Comparing minibinder mutants against a bacterial ABC transporter protein

The target is a bacterial ABC transporter domain-containing protein.

Target sequence: MTELILDHISYKYRKAEKDVLKDVNCRFSGGEMAAVTGPSGSGKTTLLSILAGLDEPSGGTVQKDGQDVLVMDRDLWRRKEVSVIFQSFQLFPLLTVLENVMFPLELNGVSGKEAAGHAKENLKLVGIAPEKFRRFPANLSGGEQQRVAIARSLSGGAKILLADEPTGNLDEENTENIISVFRRLAHEMGYCVVVVTHDPEIAAVSDKVWQMKDGKLMCQK

Starting binder sequence: QKFNVSEKQQEMIGKAIFEAKKLKPEDRPAYAQKLMKELKNPYEAFPPLATLYIFIKKGYDAAKQFVNEYIDKDLDEIVEAASQ

In silico complex, binder last:
């Protein structure tokens, strides 16, 4: 199981007088869904950017299974070790459901036939039925579109999933469906799922809840 | 859903399509793979990579339609600006 440990993480924008992250200590585990909560501007997005390999902390360490992530191949980390799931679906409206999920595989050099096979498996994992594979995003509900976006994120092969407000554009029913997908990926497939959110429903059903306030992260459950 | 793209992302779209047009169609997928590595986070760089992927898979007119409808820009103008 993946074990991601942050130890004494600090972060300060260049020229800023105050740290955005102030001695952050936390752990994210494969097989678990974790929520990171807190108000806008508290440091949640900065934490997500550090985990995604899009930014570096000013101090402290990030370890995956005892290995320092910050000295690993950073390109490999971003492409193969983590996947980011965005609040907006960002599906390609002129591509079918299947083509949208094939996209990352083909850009990584996977053949079209092999890419289609993997993409179909990923779509089934998120509950998209085969009769929808040839549909275009406009013919899907918002909840279905987000599940397709999750399937696309799985196409990179990463077992660490970082979601940035993944239900922010969804109604309650579709929010529950996305939550059930994340829980299944964590509990049944062993994924390390980290969800940055302000939604108390997500926090309530997560295995771990970390609250960000003024750059400090505290375990709440 | 419409994509809000920065001026920098528009330049990246224009450069990506301008460079890909100079290549034989069979060489364009390798260029896309190279560009994905250069952009570091393919998911944050979706508008440039999406436009390039649509161009490769469905042609320039499809890419132009995508940019017009979902980015609210004219691909011809963006590509021309990138040609320098």
């Amino acid at each position: 199981m993946t074990e991601l440990i942050l130890d004494h993480i600090s972060y300060k924008y260049r020229k800023a007088e105050k740290d955005v992250l102030k001695d952050v200590n936390c752990r994210f585990s494969g097989g678990e869904m974790a929520a990171v909560t807190g108000p806008s501007g508290s440091g949640k997005t900065t934490l997500l950017s550090i985990l995604a390999g899009l930014d570096e902390p000013s101090g402290g360490t990030v370890q995956k299974d005892g290995q320092d992530v910050l000295v690993m191949d950073r390109d490999l980390w971003r492409r193969k070790e983590v996947s980011v799931i965005f609040q907006s679906f960002q599906l390609f409206p002129l591509l079918t459901v299947l083509e949208n999920v094939m996209f990352p595989l083909e850009l990584n050099g996977v053949s079209g036939k092999e890419a289609a096979g993997h993409a179909k498996e990923n779509l089934k994992l998120v509950g998209i039925a085969p009769e929808k594979f040839r549909r275009f995003p406009a013919n899907l509900s918002g909840g279905e579109q987000q599940r397709v976006a999750i399937a696309r994120s799985l196409s990179g092969g990463a077992k660490i999933l970082l979601a940035d407000e993944p239900t922010g554009n969804l109604d309650e029913e579709n929010t529950e469906n996305i939550i059930s997908v994340f829980r299944r990926l964590a509990h049944e497939m062993g994924y390390c799922v980290v969800v940055v959110t302000h939604d108390p429903e997500i926090a309530a059903v997560s295995d771990k809840v970390w609250q960000m306030k003024d750059g400090k992260l505290m375990c709440q459950k | 859903q419409k994509f809000n793209v920065s001026e920098k992302q528009q330049e990246m779209i224009g450069k990506a399509i301008f460079e890909a047009k100079k290549l034989k169609p069979e060489d364009r997928p390798a260029y896309a793979q190279k560009l994905m590595k250069e952009l570091k986070n393919p998911y944050e760089a979706f508008p440039p990579l999406a436009t390039l992927y649509i161009f490769i898979k469905k042609g320039y007119d499809a890419a132009k339609q995508f940019v017009n409808e979902y980015i609210d820009k004219d691909l011809d103008e963006i590509v021309e600006a990138a040609s320098q």

Every structure and binding outcome described here comes from computation, with no experimental measurement behind it.

What happens when the starting design, the first incumbent, takes Q1M and E44D? Predicted binding stays about level, and neither edit is kept. The binder's Met1 reaches the target's Ser88, whereas Gln1 has no lasting partner. Position 44 makes no steady contact with either acidic side chain.

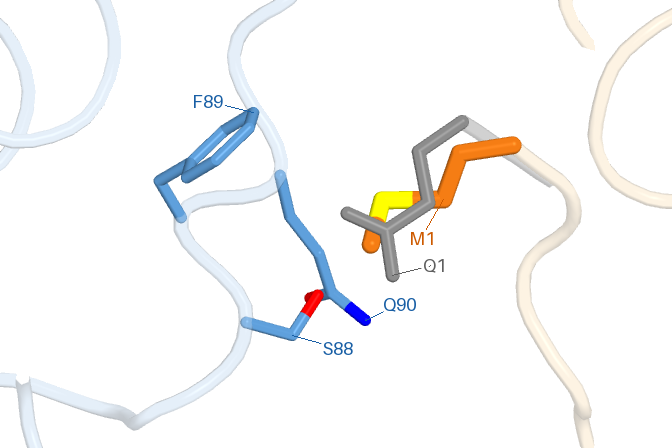
Q1M with target Ser88, Phe89 and Gln90, showing the old side chain in gray, the new one in orange and target residues in blue. Here and below, any dashes link polar atoms that lie close in one sampled model; the description keeps to bonds found in a majority of the models.

How do Q33W and K37E fare in the binder's second helix? They bring no clear predicted change and are dropped. Trp33 keeps glutamine's contact with target Leu107 and adds Arg79 and Asn108. Glu37 forms a salt bridge with that arginine, which Lys37 only rests against. Extra contacts need not make a better design.

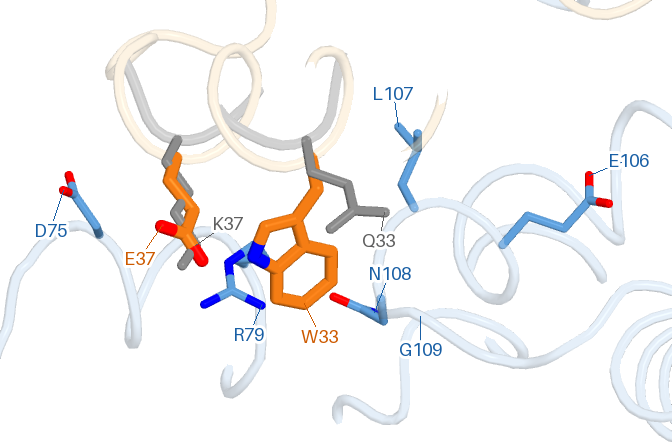
Q33W and K37E with target residues including Arg79, Leu107 and Asn108.

What about K58D with Y70I? A large predicted loss rules this mutant out. In the incumbent, Lys58 lies against target Leu95 and pairs with Glu99, while the binder's Tyr70 covers target Pro93. The mutant cannot be placed reliably on the target. Aspartate may repel Glu99, but the two edits' effects cannot be separated.

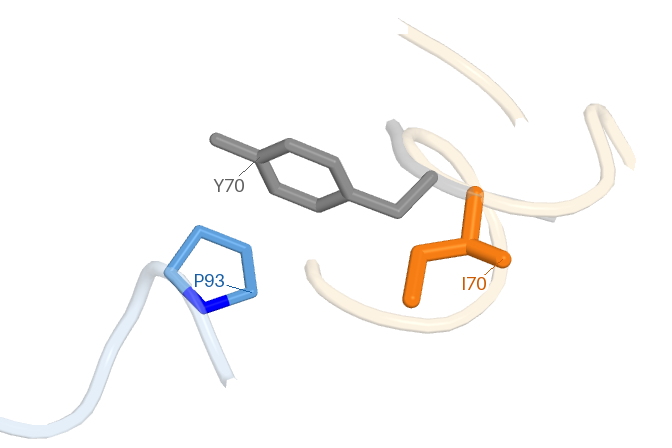
Y70I beside target Pro93, with the mutant overlaid on the incumbent's pose.

What does pairing Q1M with A50R do? The predicted loss is large, so the incumbent stays. Its Ala50, in the third helix, sits against target Phe92, and the mutant's binding arrangement is uncertain. Since Q1M is tolerated in the first mutant, suspicion falls on a long, charged arginine crowding that aromatic ring.

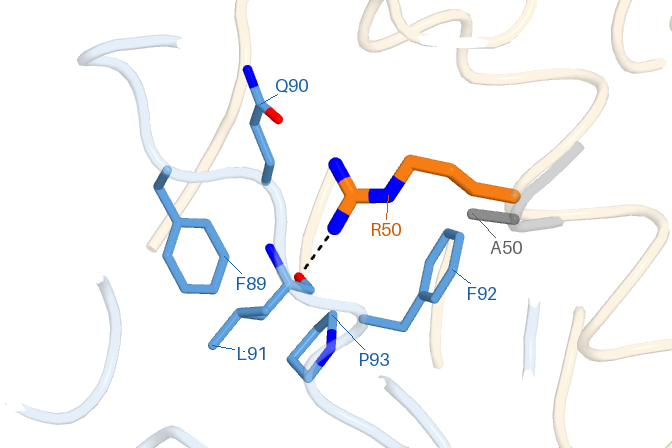
A50R with the target stretch from Phe89 to Pro93.

How does the binder respond to K57G and Q65Y? With a predicted loss, and both are discarded. The incumbent's Lys57 forms a salt bridge with target Glu106, and its Gln65 touches target Leu94. Glycine cannot make that bridge and may loosen the helix, but without a dependable model of the complex, either edit could be responsible.

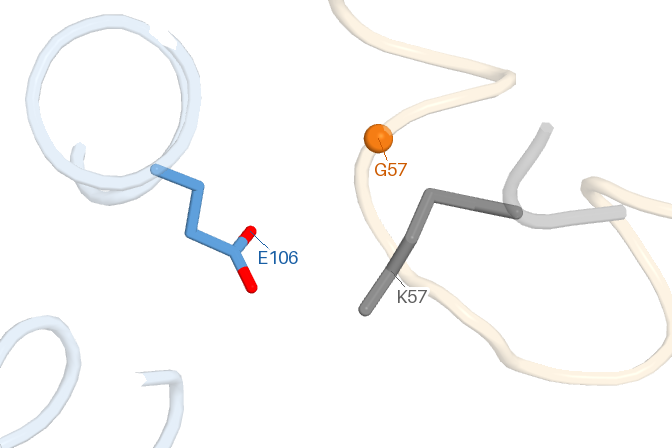
K57G beside target Glu106, with the mutant overlaid on the incumbent's pose.

What is the effect of Y43R alone? The prediction hardly moves, and Tyr43 stays. Both side chains lie against target Phe86 from the binder's third helix, so arginine's long stem and flat tip may stand in for the ring.

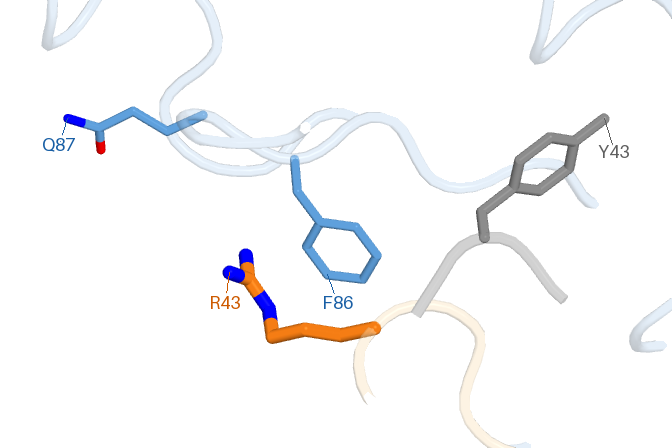
Y43R near target Phe86 and Gln87, with the old binder overlaid on the new pose.

What comes of M36N in the second helix? It gives a large predicted gain and becomes the incumbent. Met36 simply rests against target Leu107 and Asn108. Asn36 still touches the leucine, but also hydrogen bonds to its backbone and to Asn108, while the binder's Gln33 picks up target Gly109. A short amide seems to suit the polar groups at this end of a target helix.

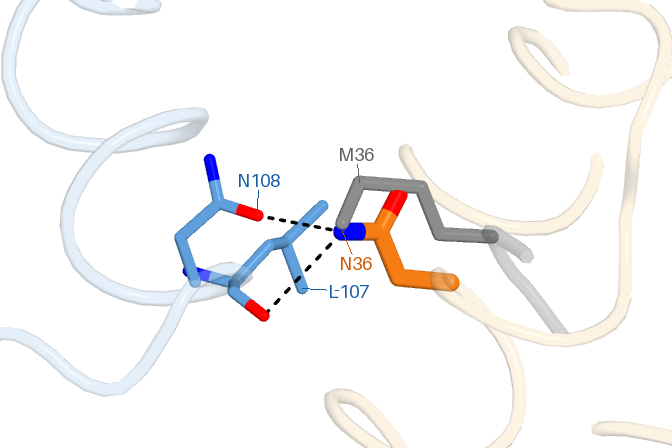
M36N with target Leu107 and Asn108.

Does Q1M matter on its own? The result is a predicted tie, so the edit is left behind. Gln1 grazes target Gln145, and Met1 only brushes target Ser88, Phe89 and Gln90. The binder's first residue appears too peripheral to count for much.

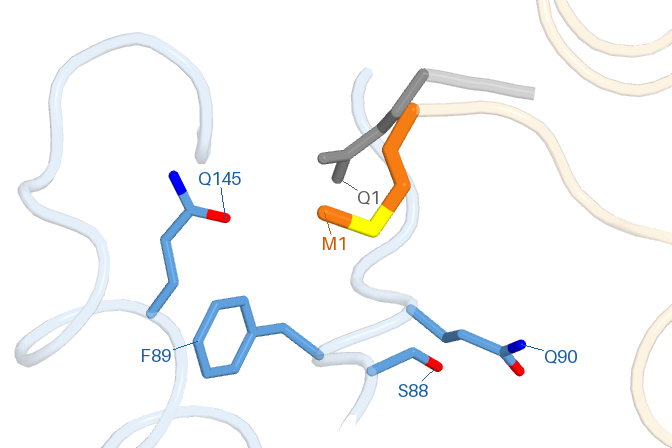
Q1M with target Ser88, Phe89, Gln90 and Gln145.

Where do Y53I and Y70M lead? To a large predicted loss, leaving the incumbent in place. Tyr53, in the binder's third helix, contacts target Leu95, Phe103 and Glu106 and hydrogen bonds to the glutamate. Ile53 meets target Phe92 and Leu107 instead, and Met70 gives up tyrosine's contact with target Pro93. The binder's Asn36 also loses its hydrogen bonds. Removing Tyr53's ring and hydroxyl is a plausible cause, though this pair does not isolate it.

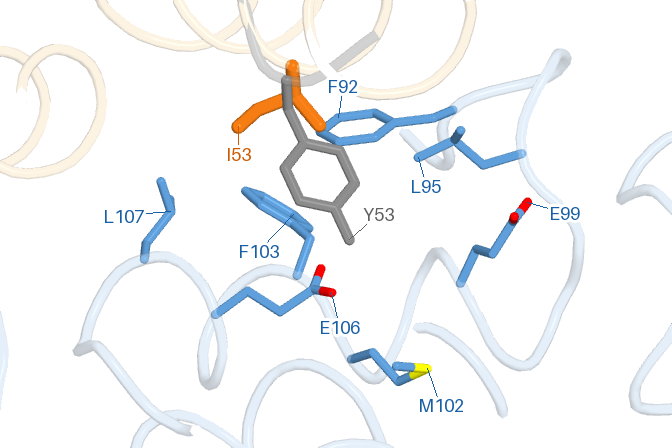
Y53I with target residues including Phe92, Leu95, Phe103, Glu106 and Leu107.

How does A50D compare with the incumbent? It is rejected with a large predicted loss. Asp50 touches target Phe92 as alanine does, but the binder's Asn36 loses its bond to the target's Leu107 backbone and engages Arg79. Burying a charge against an aromatic ring is probably costly enough to shift the interface.

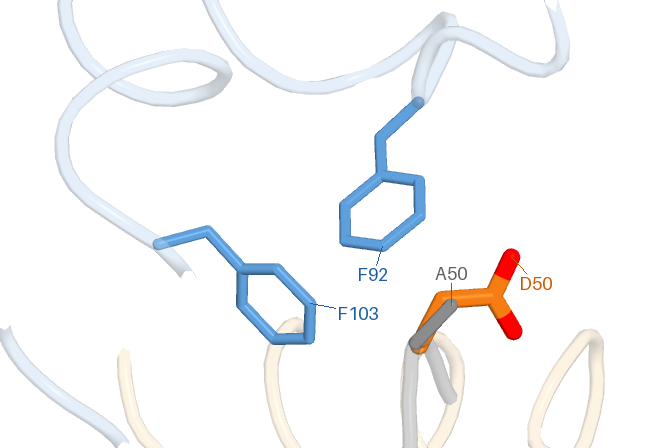
A50D with target Phe92 and Phe103.

What if K40P and A62V come together? The predicted gain is large, and both carry forward. In a binder loop, Lys40 makes a backbone hydrogen bond with target Arg78, whereas Pro40 only skims Asp75 and Arg78 in this model. In the fourth helix, Val62 settles against target Leu94, which alanine scarcely reaches. The binder's Tyr43 also gains a hydrogen bond to the target's Val84 backbone. A stiffer loop, fuller packing or both could explain the result.

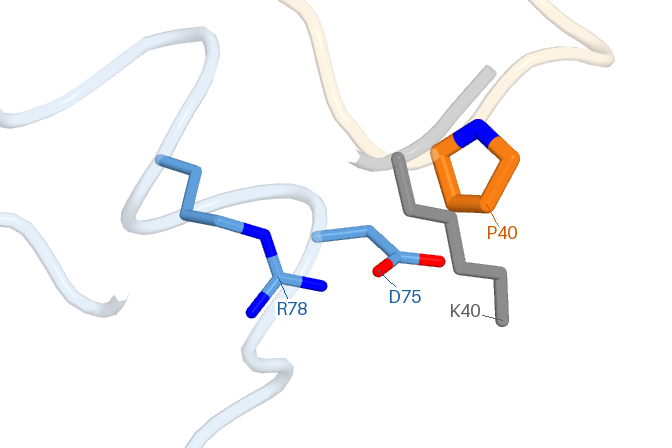
K40P with target Asp75 and Arg78.

And P29M combined with A50G? This mutant shows a predicted gain and takes over as incumbent. Met29 reaches from the second helix to target Glu106, where proline has no stable contact. Gly50 only grazes target Phe92 and Phe103, and the binder's Ile54 now meets Phe92. Removing alanine's methyl group may let the helix sit closer, although the benefit could equally come from Met29.

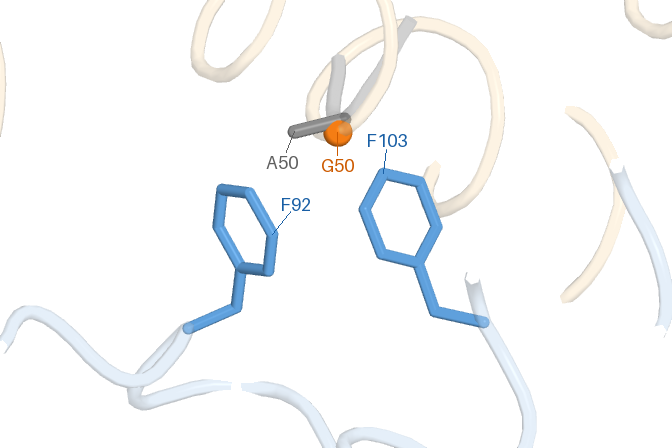
A50G with target Phe92 and Phe103.

What does Q65R change? Little in predicted binding, so Gln65 remains. Either side chain leans on target Leu94 from the fourth helix, and the added charge finds no modelled partner.

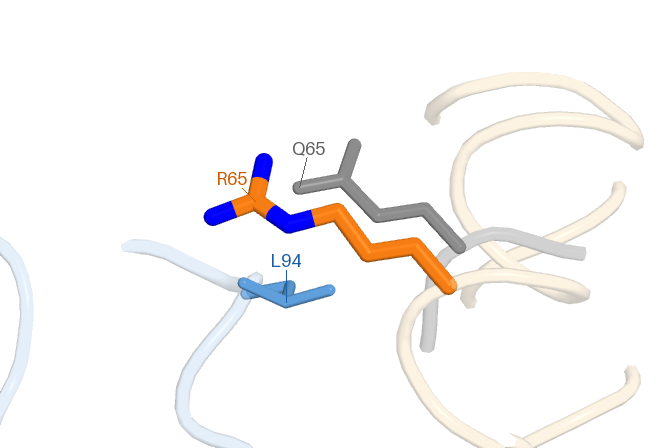
Q65R with target Leu94.

How does Q33F perform? It comes out roughly even in the prediction and is not adopted. Gln33 hydrogen bonds to the target's Glu106 backbone and touches Leu107 and Gly109. Phe33 lies against target Asn108 and Gly109, perhaps making up in packing for the missing bond.

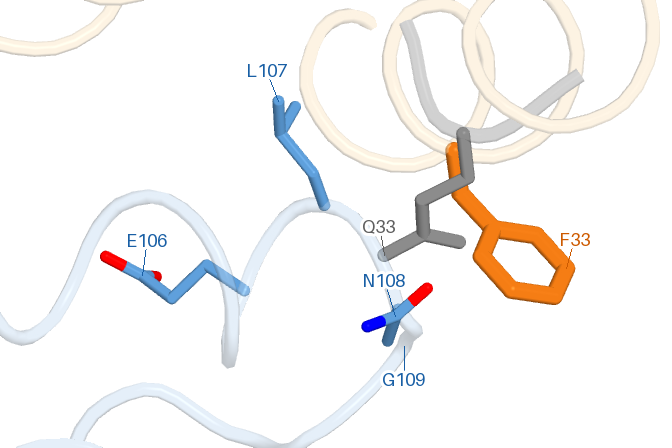
Q33F with target Glu106, Leu107, Asn108 and Gly109.

What follows from V62T? Predicted binding is essentially unchanged, and the incumbent keeps valine. Threonine has a similar branched shape and also contacts target Leu94, suggesting that this spot tolerates a hydroxyl.

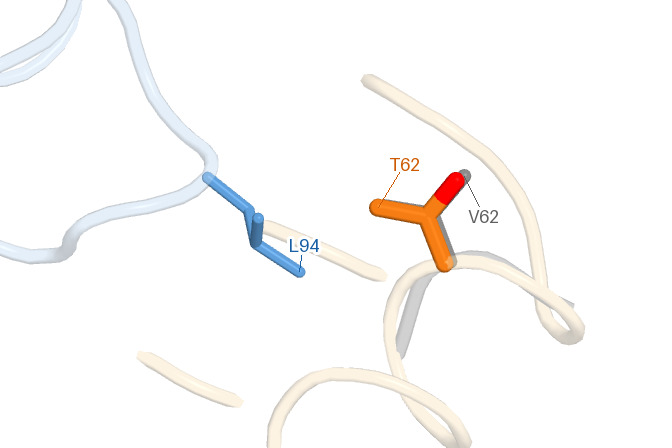
V62T with target Leu94.

What do A32N and K57H do together? Neither a gain nor a loss is predicted, and the pair is set aside. Asn32 makes fuller contact with target Leu107 than alanine does, while His57 barely reaches target Glu106, losing lysine's salt bridge. Either that bridge is dispensable or the new packing offsets it.

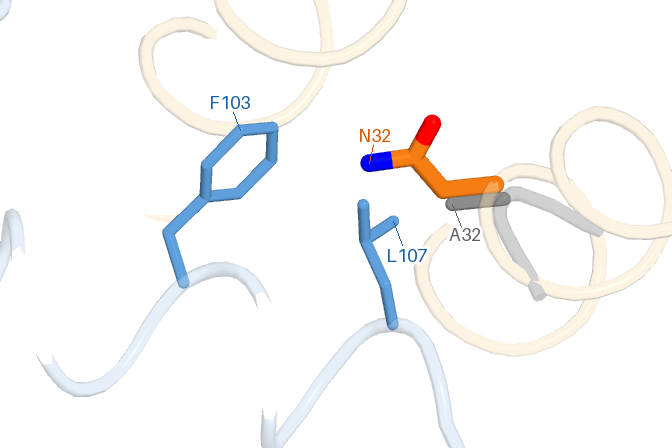
A32N with target Phe103 and Leu107.

How does a mutant with P40N and Y70N rank? About level in predicted binding, so the incumbent stands. Asn40 keeps the backbone hydrogen bond to target Arg78 that Pro40 makes in this incumbent, and also touches target Asp75. Asn70 retains tyrosine's contact with target Pro93 but not Leu94. This tolerance hints that the earlier losses involving position 70 owe more to K58D and Y53I, although the substitutions and backgrounds differ.

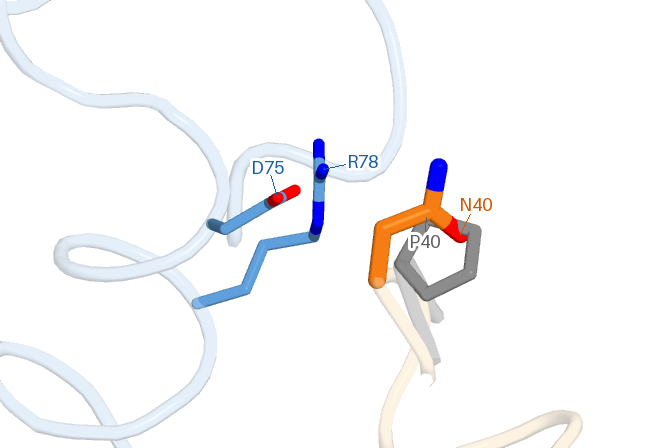
P40N with target Asp75 and Arg78.

The best design overall carries P29M, M36N, K40P, A50G and A62V, with a large predicted gain over the start.

Final binder sequence: QKFNVSEKQQEMIGKAIFEAKKLKPEDRMAYAQKLNKELPNPYEAFPPLGTLYIFIKKGYDVAKQFVNEYIDKDLDEIVEAASQ

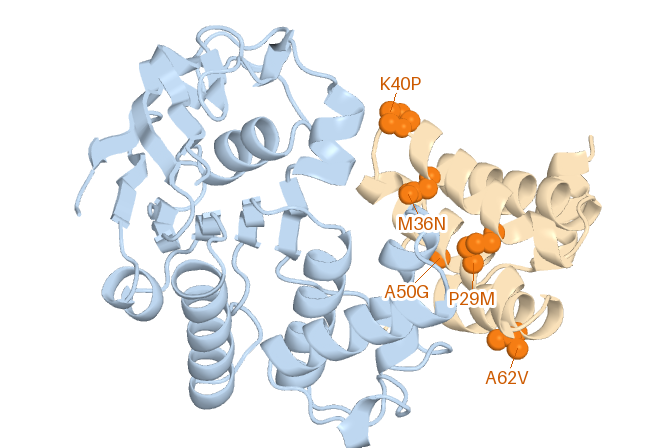
The whole final complex, with the target in pale blue, the binder in pale orange and side chains that differ from the start as orange spheres.

What does this target want from a binder? The predictions favor hydrophobic cover for the target's Phe92 to Leu95 loop and nearby Phe103 and Leu107, supplied by the binder's Phe3, Phe46, Leu49, Tyr53, Ile54 and Phe66. Polar contacts border that patch. The clearest preference is asparagine at binder position 36, hydrogen bonding to the target's Leu107 backbone and Asn108. In the binder, Pro40 with Val62 and Met29 with Gly50 are favored as pairs, and threonine also serves at 62.

The predictions also favor keeping binder position 50 tiny and uncharged, avoiding aspartate and probably arginine. They support retaining the binder's Tyr53 and its Lys58 opposite target Glu99, and avoiding K57G with Q65Y, though that evidence comes from paired edits. Binder positions 1, 33, 43 and 65 accept some other side chains, with no predicted advantage.